User: The target is a STAS/SEC14 domain-containing protein from Adhaeribacter.

Target sequence: MIPLELTCQNEFVRVETNFDYNYVKITWLQPPSSEIYKRESLAFTHFAIKNNLNNILIDVRERSSLKTIDQDWLVYELFPLFKNRSIRFAYLISIDDFNIMDTYKIHDYILTNPEYNKHVAGMIFLDEAEAQNWLLEIGLYL

Starting nanobody, numbered sequentially along the chain: DVQLVESGGGLVQPGGSLRLSCAASESISNMYLMAWYRQGPGEQRELVAVILQSGRTGYADSVKGRFTISRDNAKNMVYLLMSNLRPEDTAVYYCNRGELGPWGQGTQVTVSS

This is the structural model for those sequences.
Amino acid sequence: MIPLELTCQNEFVRVETNFDYNYVKITWLQPPSSEIYKRESLAFTHFAIKNNLNNILIDVRERSSLKTIDQDWLVYELFPLFKNRSIRFAYLISIDDFNIMDTYKIHDYILTNPEYNKHVAGMIFLDEAEAQNWLLEIGLYL
Amino acid sequence: DVQLVESGGGLVQPGGSLRLSCAASESISNMYLMAWYRQGPGEQRELVAVILQSGRTGYADSVKGRFTISRDNAKNMVYLLMSNLRPEDTAVYYCNRGELGPWGQGTQVTVSS
């Protein structure tokens, strides 16, 4: 596991970064309202883009499923901010709760859009070390 | 590249059973995770079951107690044993290593009287 430095934390998210590896982790600490989801996701996305952090771990083990309107916002408003960037998204999920419907919608959207399908990859994980290995293309993922 | 091929789908009556198979072209013993997903008519794709390299398993609430995922590393196979099938289990079933696409052909399961 590479070391991470705390970038920010509030009652809804913790963001940790390793700039040497272009690596950023966002951890959802509790289920957000739609307003909080949008606010924190925008702040995170702008931070990642500004700093060229292309290896993104999203820990959703404590986040509920997104409402349909928030999934639509994610797909049609937030995700396009990554357009023309090479990024890898790893979702850290709970084995007891497969609360990842927004993940499928994003990747179905990507697969229908040629501008994204060569540059974006996403995967689910139940263990952070394995997610990091996949993001950094080491070990079993080399 | 690892090739994964789903098979074993078919038409079955409610309450029936089927075993789906996922055949890998390479050794699965080093694969951290193998997963089954499904997509019903007019529905979004959903994660159904996972099995970790450790043998630990997880299931969607809708299938707990009825479906069993297993792996046979010697045969490079992952299985989904589906019991007490219901019409809402009608879907195309897909296996992969946890990727969120692209998807293979899948195998159709139809539960109908």
């Amino acid at each position: 596991m590479i070391p991470l430095e705390l970038t920010c934390q509030n009652e809804f998210v913790r963001v940790e970064t390793n700039f040497d590896y272009n690596y950023v982790k966002i951890t959802w600490l509790q289920p957000p309202s739609s307003e909080i989801y949008k606010r924190e996701s925008l702040a995170f996305t702008h931070f990642a883009i500004k700093n060229n952090l292309n290896n993104i771990l999203i820990d959703v083990r404590e986040r509920s499923s997104l409402k349909t309107i928030d999934q639509d916002w994610l797909v049609y408003e937030l995700f396009p901010l990554f357009k023309n960037r090479s990024i890898r998204f790893a979702y850290l999920i709970s084995i007891d709760d497969f609360n990842i419907m927004d993940t499928y919608k994003i990747h179905d959207y990507i697969l229908t859009n040629p501008e994204y399908n060569k540059h974006v990859a996403g995967m689910i994980f139940l263990d952070e070390a394995e997610a990091q290995n996949w993001l950094l293309e080491i070990g079993l993922y080399l | 590249d690892v090739q994964l091929v789903e098979s074993g789908g078919g038409l079955v009556q409610p309450g029936g059973s089927l075993r789906l198979s996922c055949a890998a072209s390479e050794s699965i013993s080093n694969m951290y995770l193998m997963a089954w997903y499904r997509q019903g008519p007019g529905e979004q794709r959903e994660l159904v079951a996972v099995i970790l390299q450790s043998g630990r398993t997880g299931y969607a609430d809708s299938v707990k107690g009825r479906f069993t995922i297993s792996r046979d590393n010697a045969k490079n196979m992952v299985y989904l044993l589906m019991s007490n099938l219901r019409p809402e289990d009608t879907a195309v079933y897909y296996c992969n290593r946890g990727e969120l696409g692209p998807w293979g052909q899948g195998t159709q399961v139809t539960v109908s009287s």

Model: All structures here are modeled, so every effect on binding is a prediction rather than a measurement.

User: Does E99R strengthen the nanobody's hold on the target?

Model: No, predicted binding gets much weaker. E99, in the binder's CDR3 loop, rests against target M123, and the mutant has no reliable pose. Arginine is longer and reverses the charge, but that one contact doesn't explain the loss.

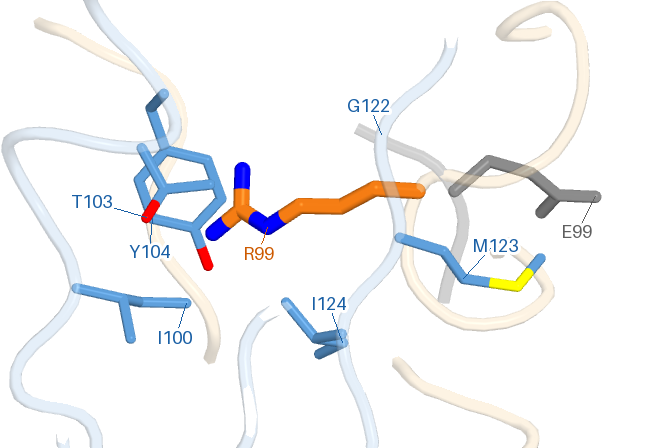
E99R on the starting pose near target G122, M123 and I124, with the old side chain gray, the new one orange and target residues blue. These views use one predicted model apiece and draw its polar contacts as dashes; some don't hold up in repeat predictions, and the text doesn't count them.

User: If I introduce L100T, what happens to binding?

Model: Predicted binding drops sharply, with no dependable pose. Binder L100 nestles against target Y91, T103, H107 and G122, and forms a backbone hydrogen bond with G122. The shorter, more polar threonine probably fills this space poorly.

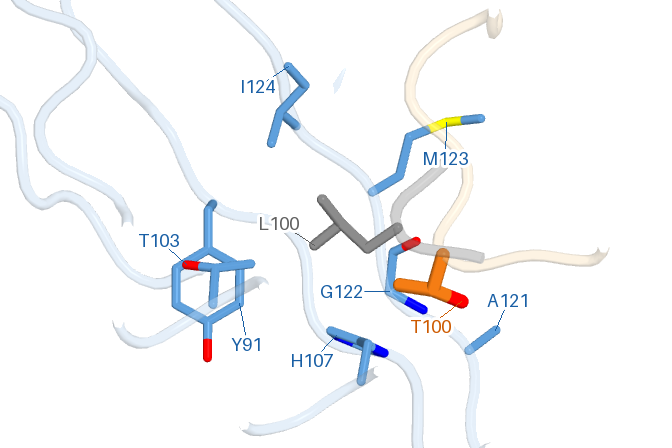
L100T on the starting pose, near target Y91, T103, H107 and G122.

User: What's the likely effect of Y32W?

Model: Likely a loss in binding. Y32, in CDR1, lies against target F125, D127 and E130 and hydrogen-bonds to the backbone of L126 and D127. The mutant docks differently, with W32 among target F89, H107, L111 and the G122–I124 strand, largely where CDR3 sat. Tryptophan is bulkier and lacks the hydroxyl, so it may suit the original site less well.

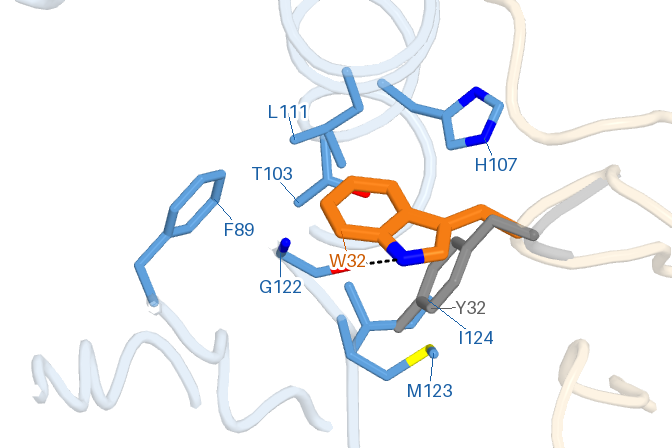
Y32W with the old binder laid onto the new pose, near target F89, H107, L111 and M123.

User: Does T57I+G58T+G98Y+G101R strengthen binding?

Model: No, predicted binding is far weaker, and the pose is uncertain. In the starting design, CDR2's T57 and G58 graze target I95, G101 grazes target L111, and G98 makes a backbone hydrogen bond with target I124. Replacing three glycines could crowd the interface, but no single change can be blamed.

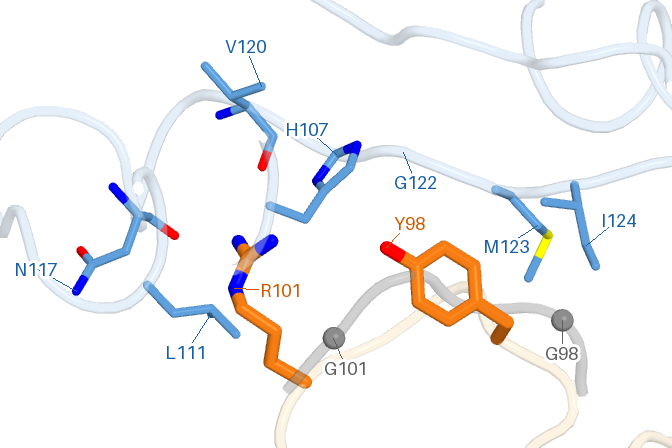
G98Y and G101R on the starting pose, near target H107, L111 and I124.

User: What happens to binding with G98P?

Model: It is predicted to fall steeply, and no convincing complex forms. G98 pairs with the target's strand at I124. Proline has no amide hydrogen to donate and restricts the backbone, either of which could disrupt that pairing.

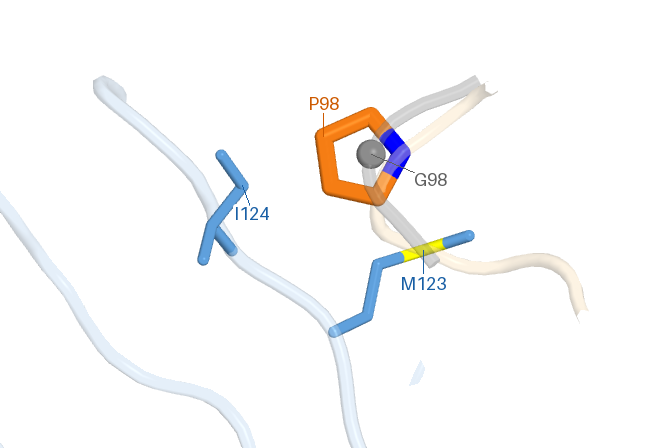
G98P on the starting pose, beside target M123 and I124.

User: What should I expect from L100Y?

Model: Likely a large loss in binding, without a trustworthy pose. The leucine fits between the target's strand at G122 and its helix at H107. Tyrosine's ring may be too big there, which, alongside threonine, suggests a narrow size preference.

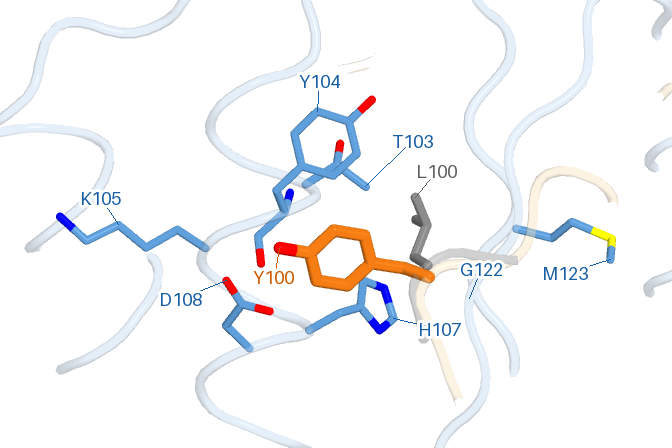
L100Y on the starting pose, near target T103, H107 and G122.

User: Does E99F tighten the hold?

Model: No, modeled binding gets much weaker, and the binder finds no clear placement. Phenylalanine might seem a good partner for target M123, yet it fares like arginine. Both add bulk and remove the negative charge, and the contacts don't show which matters.

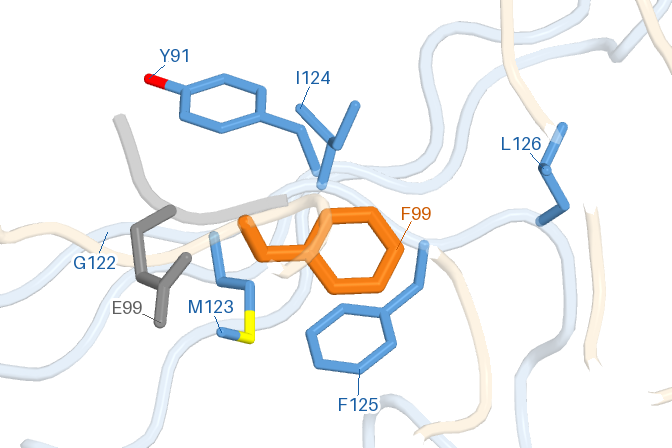
E99F on the starting pose, near target M123, I124 and F125.

User: Suppose I introduce N30L+Y32N+R97G+E99D. What happens?

Model: Predicted binding decreases greatly, leaving the pose unresolved. N30 and R97 only brush the target, near L140 and Y141. Losing Y32's ring and shortening E99 beside target M123 are plausible costs, though their effects can't be separated.

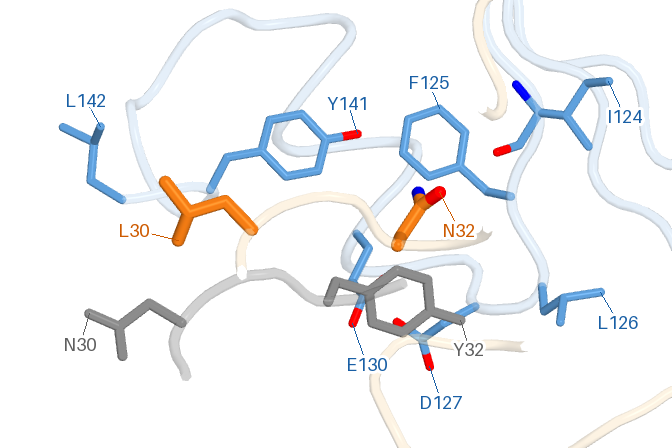
Y32N and N30L, near target F125, D127, E130 and Y141.

User: What's the likely effect of Y32F+L33M+Y59V+L100S?

Model: Likely a large loss in binding, again with no reliable pose. Binder L33 touches target L126, and Y59 skims target F98. Y32F removes a hydrogen-bonding hydroxyl and L100S removes most of a hydrophobic anchor, so either could contribute.

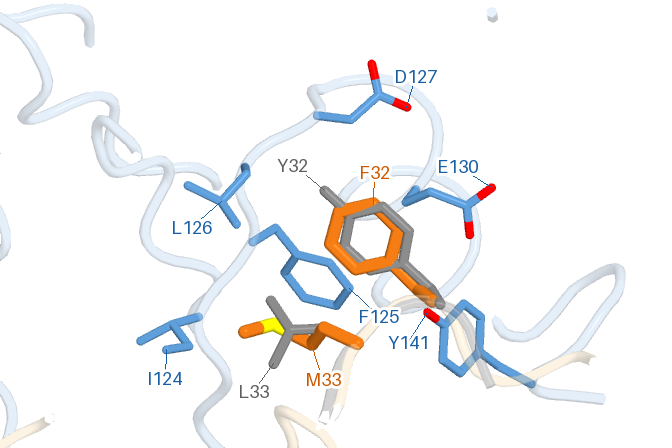
Y32F and L33M on the starting pose, near target F125, L126 and D127.

User: Does L52I+T57Y+Y59F+L100I strengthen binding?

Model: Yes, predicted binding strengthens, and this mutant becomes the running best. I100 keeps the backbone bond to target G122 and the contact with H107, while trading Y91 and T103 for the hydrophobic F89 and I110. In CDR2, I52 still meets target L126, and Y57 and F59 make only glancing contacts.

Elsewhere, binder R56 gains a salt bridge to target D127 and binder K64 a hydrogen bond to the target's D96 backbone, while V50 and R56 lose their packing against target I95. The interface seems to settle more favorably, but the credit belongs to the changes as a group.

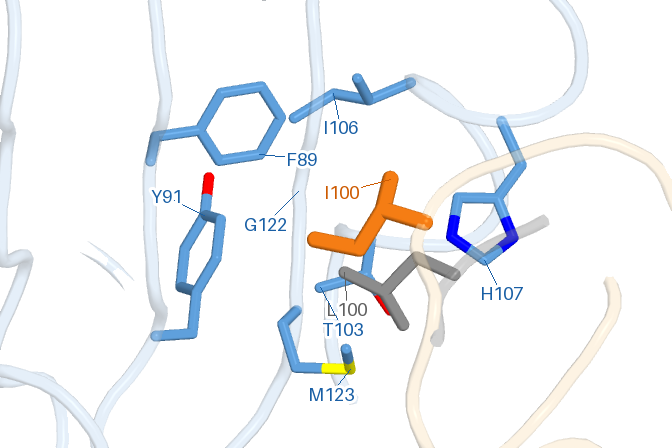
L100I, near target F89, Y91, H107 and G122.

User: If I add Y32L+E99S+I100L+G101L to that, what happens to binding?

Model: Predicted binding falls far below the running best, with no credible pose. Leucine can't reproduce Y32's side-chain hydrogen bonding around target D127. The other changes alter the CDR3 stretch touching target M123, G122 and H107, so the cause may be shared.

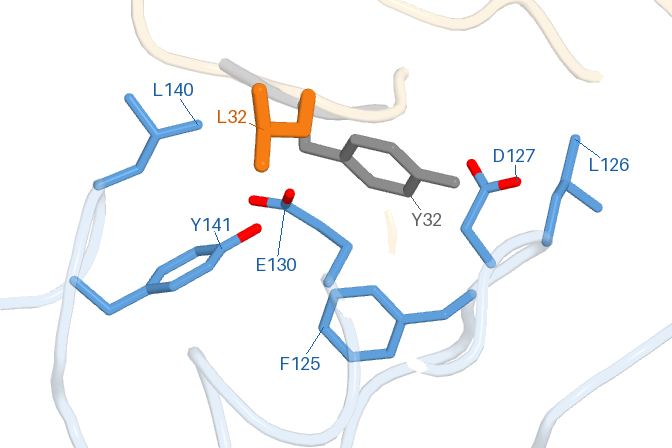
Y32L on the running best's pose, near target F125, D127 and E130.

User: What's the likely effect of Y57Q+F59H+G98P+G101N?

Model: Likely a severe loss in binding, and the placement is uncertain. Y57 and F59 contact the target only lightly, and G101's backbone bonds to target H107. G98P is the main suspect, since it was so damaging alone in the starting design.

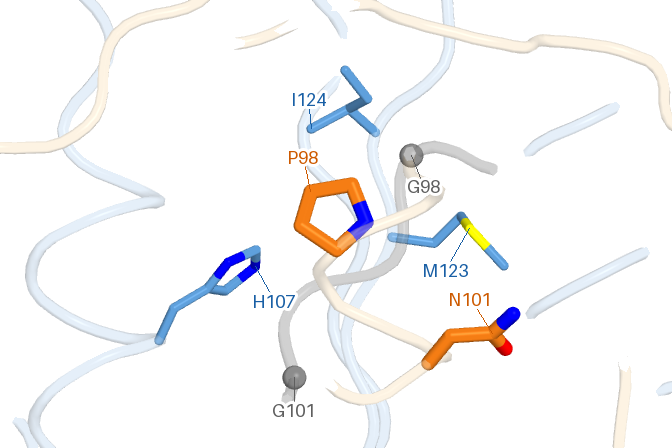
G98P and G101N on the running best's pose, near target H107, M123 and I124.

User: Does V50F+G58W+G98Y+I100N improve the hold?

Model: No, predicted binding gets far weaker, with no settled pose. Large rings replace small residues facing target F98 and I124, and a polar asparagine replaces the isoleucine against target F89 and I110. Crowding and lost hydrophobic packing are both plausible.

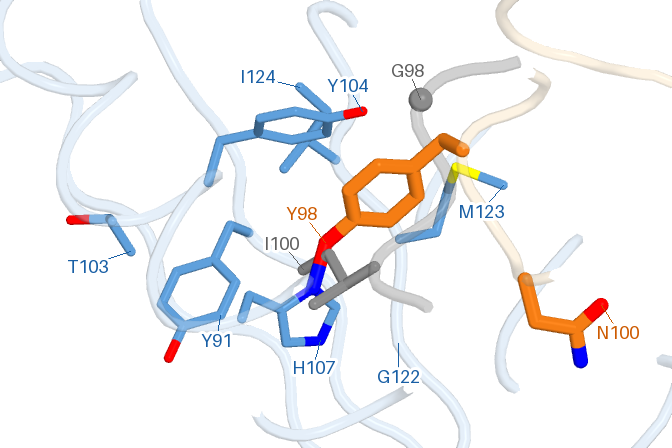
G98Y and I100N, near target H107, G122 and I124.

User: What happens to binding if I introduce F59I?

Model: Predicted binding decreases. F59 grazes target I95 and F98, whereas I59 reaches only F98, and binder K64 loses its bond to the target's D96 backbone. The ring may help position this edge of the interface despite touching so little.

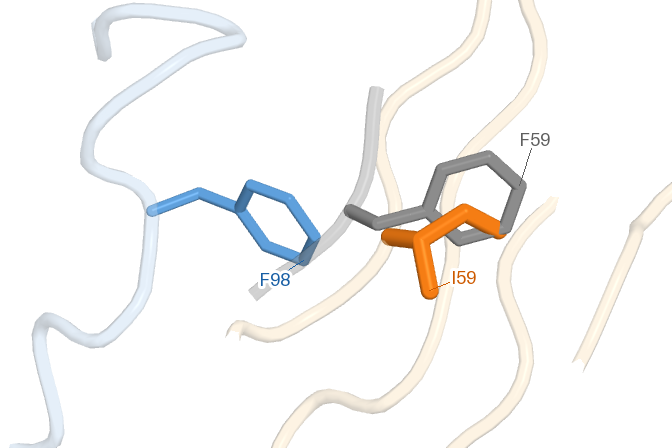
F59I, beside target F98.

User: What's the likely effect of G98Y alone?

Model: Likely a large loss in binding, with no dependable pose. Unlike proline, tyrosine keeps its amide hydrogen, yet the outcome is similar. The pairing with target I124 therefore seems to need glycine's small size or flexibility.

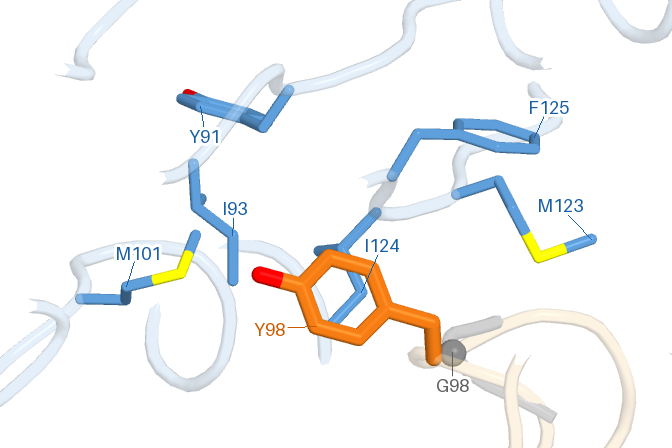
G98Y on the running best's pose, near target I93, M123 and I124.

User: Does I100T strengthen binding?

Model: No, predicted binding gets weaker. T100 keeps the backbone pairing with target G122, adds a hydrogen bond to that backbone and touches L111, but loses F89, H107 and I110. The polar gain apparently doesn't repay the lost packing, consistent with L100T.

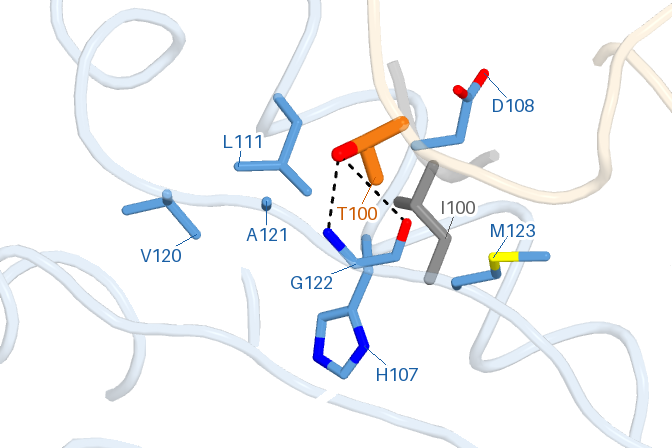
I100T, near target H107, L111 and G122.

User: And if I introduce G101K?

Model: Predicted binding increases, making this the running best. K101 keeps the backbone hydrogen bond that G101 made to target H107 and shows no new side-chain contact, so the contacts don't explain the gain. Lysine might stiffen the loop or complement the negative charge of target D108.

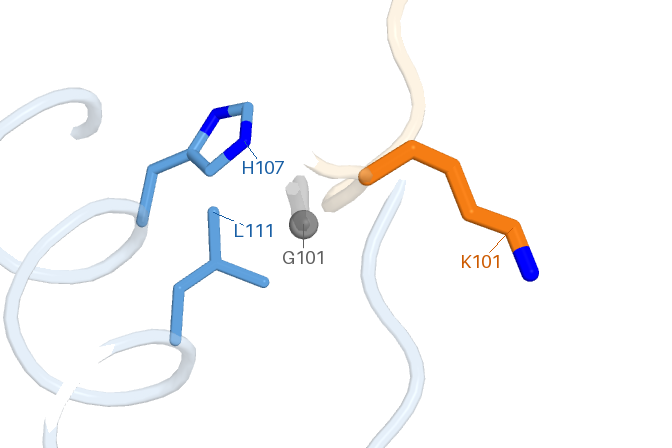
G101K, beside target H107 and L111.

User: Which design is best overall?

Model: The one carrying L52I+T57Y+Y59F+L100I+G101K. It has a confidently modeled interface and is predicted to bind far better than the start.

Its sequence: DVQLVESGGGLVQPGGSLRLSCAASESISNMYLMAWYRQGPGEQRELVAVIIQSGRYGFADSVKGRFTISRDNAKNMVYLLMSNLRPEDTAVYYCNRGEIKPWGQGTQVTVSS

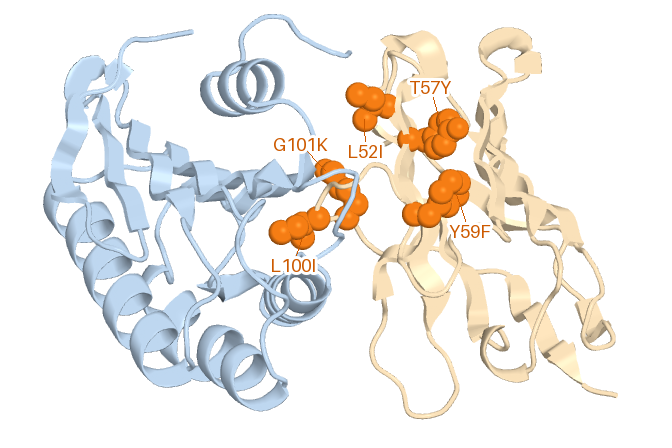
The whole final complex, with the target pale blue, the binder pale orange and the side chains that differ from the start as orange spheres.

User: What does this target want from a binder?

Model: The predictions favor a CDR3 that pairs backbone to backbone with the target's G122–I124 strand. That means glycine at binder position 98, glutamate at 99 against target M123, and a medium-sized aliphatic residue at 100, where the best design's isoleucine meets target F89, H107, I110 and L111. Lysine is favored over glycine at 101.

On one flank, they favor binder Y32, packing against target F125 and hydrogen-bonding around D127, which also forms a salt bridge with binder R56. Hydrophobic binder residues L47, V50 and I52 cover target F98 and L126, and phenylalanine does better than isoleucine at 59. The framework contributes too, with Q44 and R45 against target Y104 and W103 against target H107, though these positions are untested.

The predictions argue against proline or bulk at 98, arginine or phenylalanine at 99, small polar residues or tyrosine at 100, and tryptophan at 32.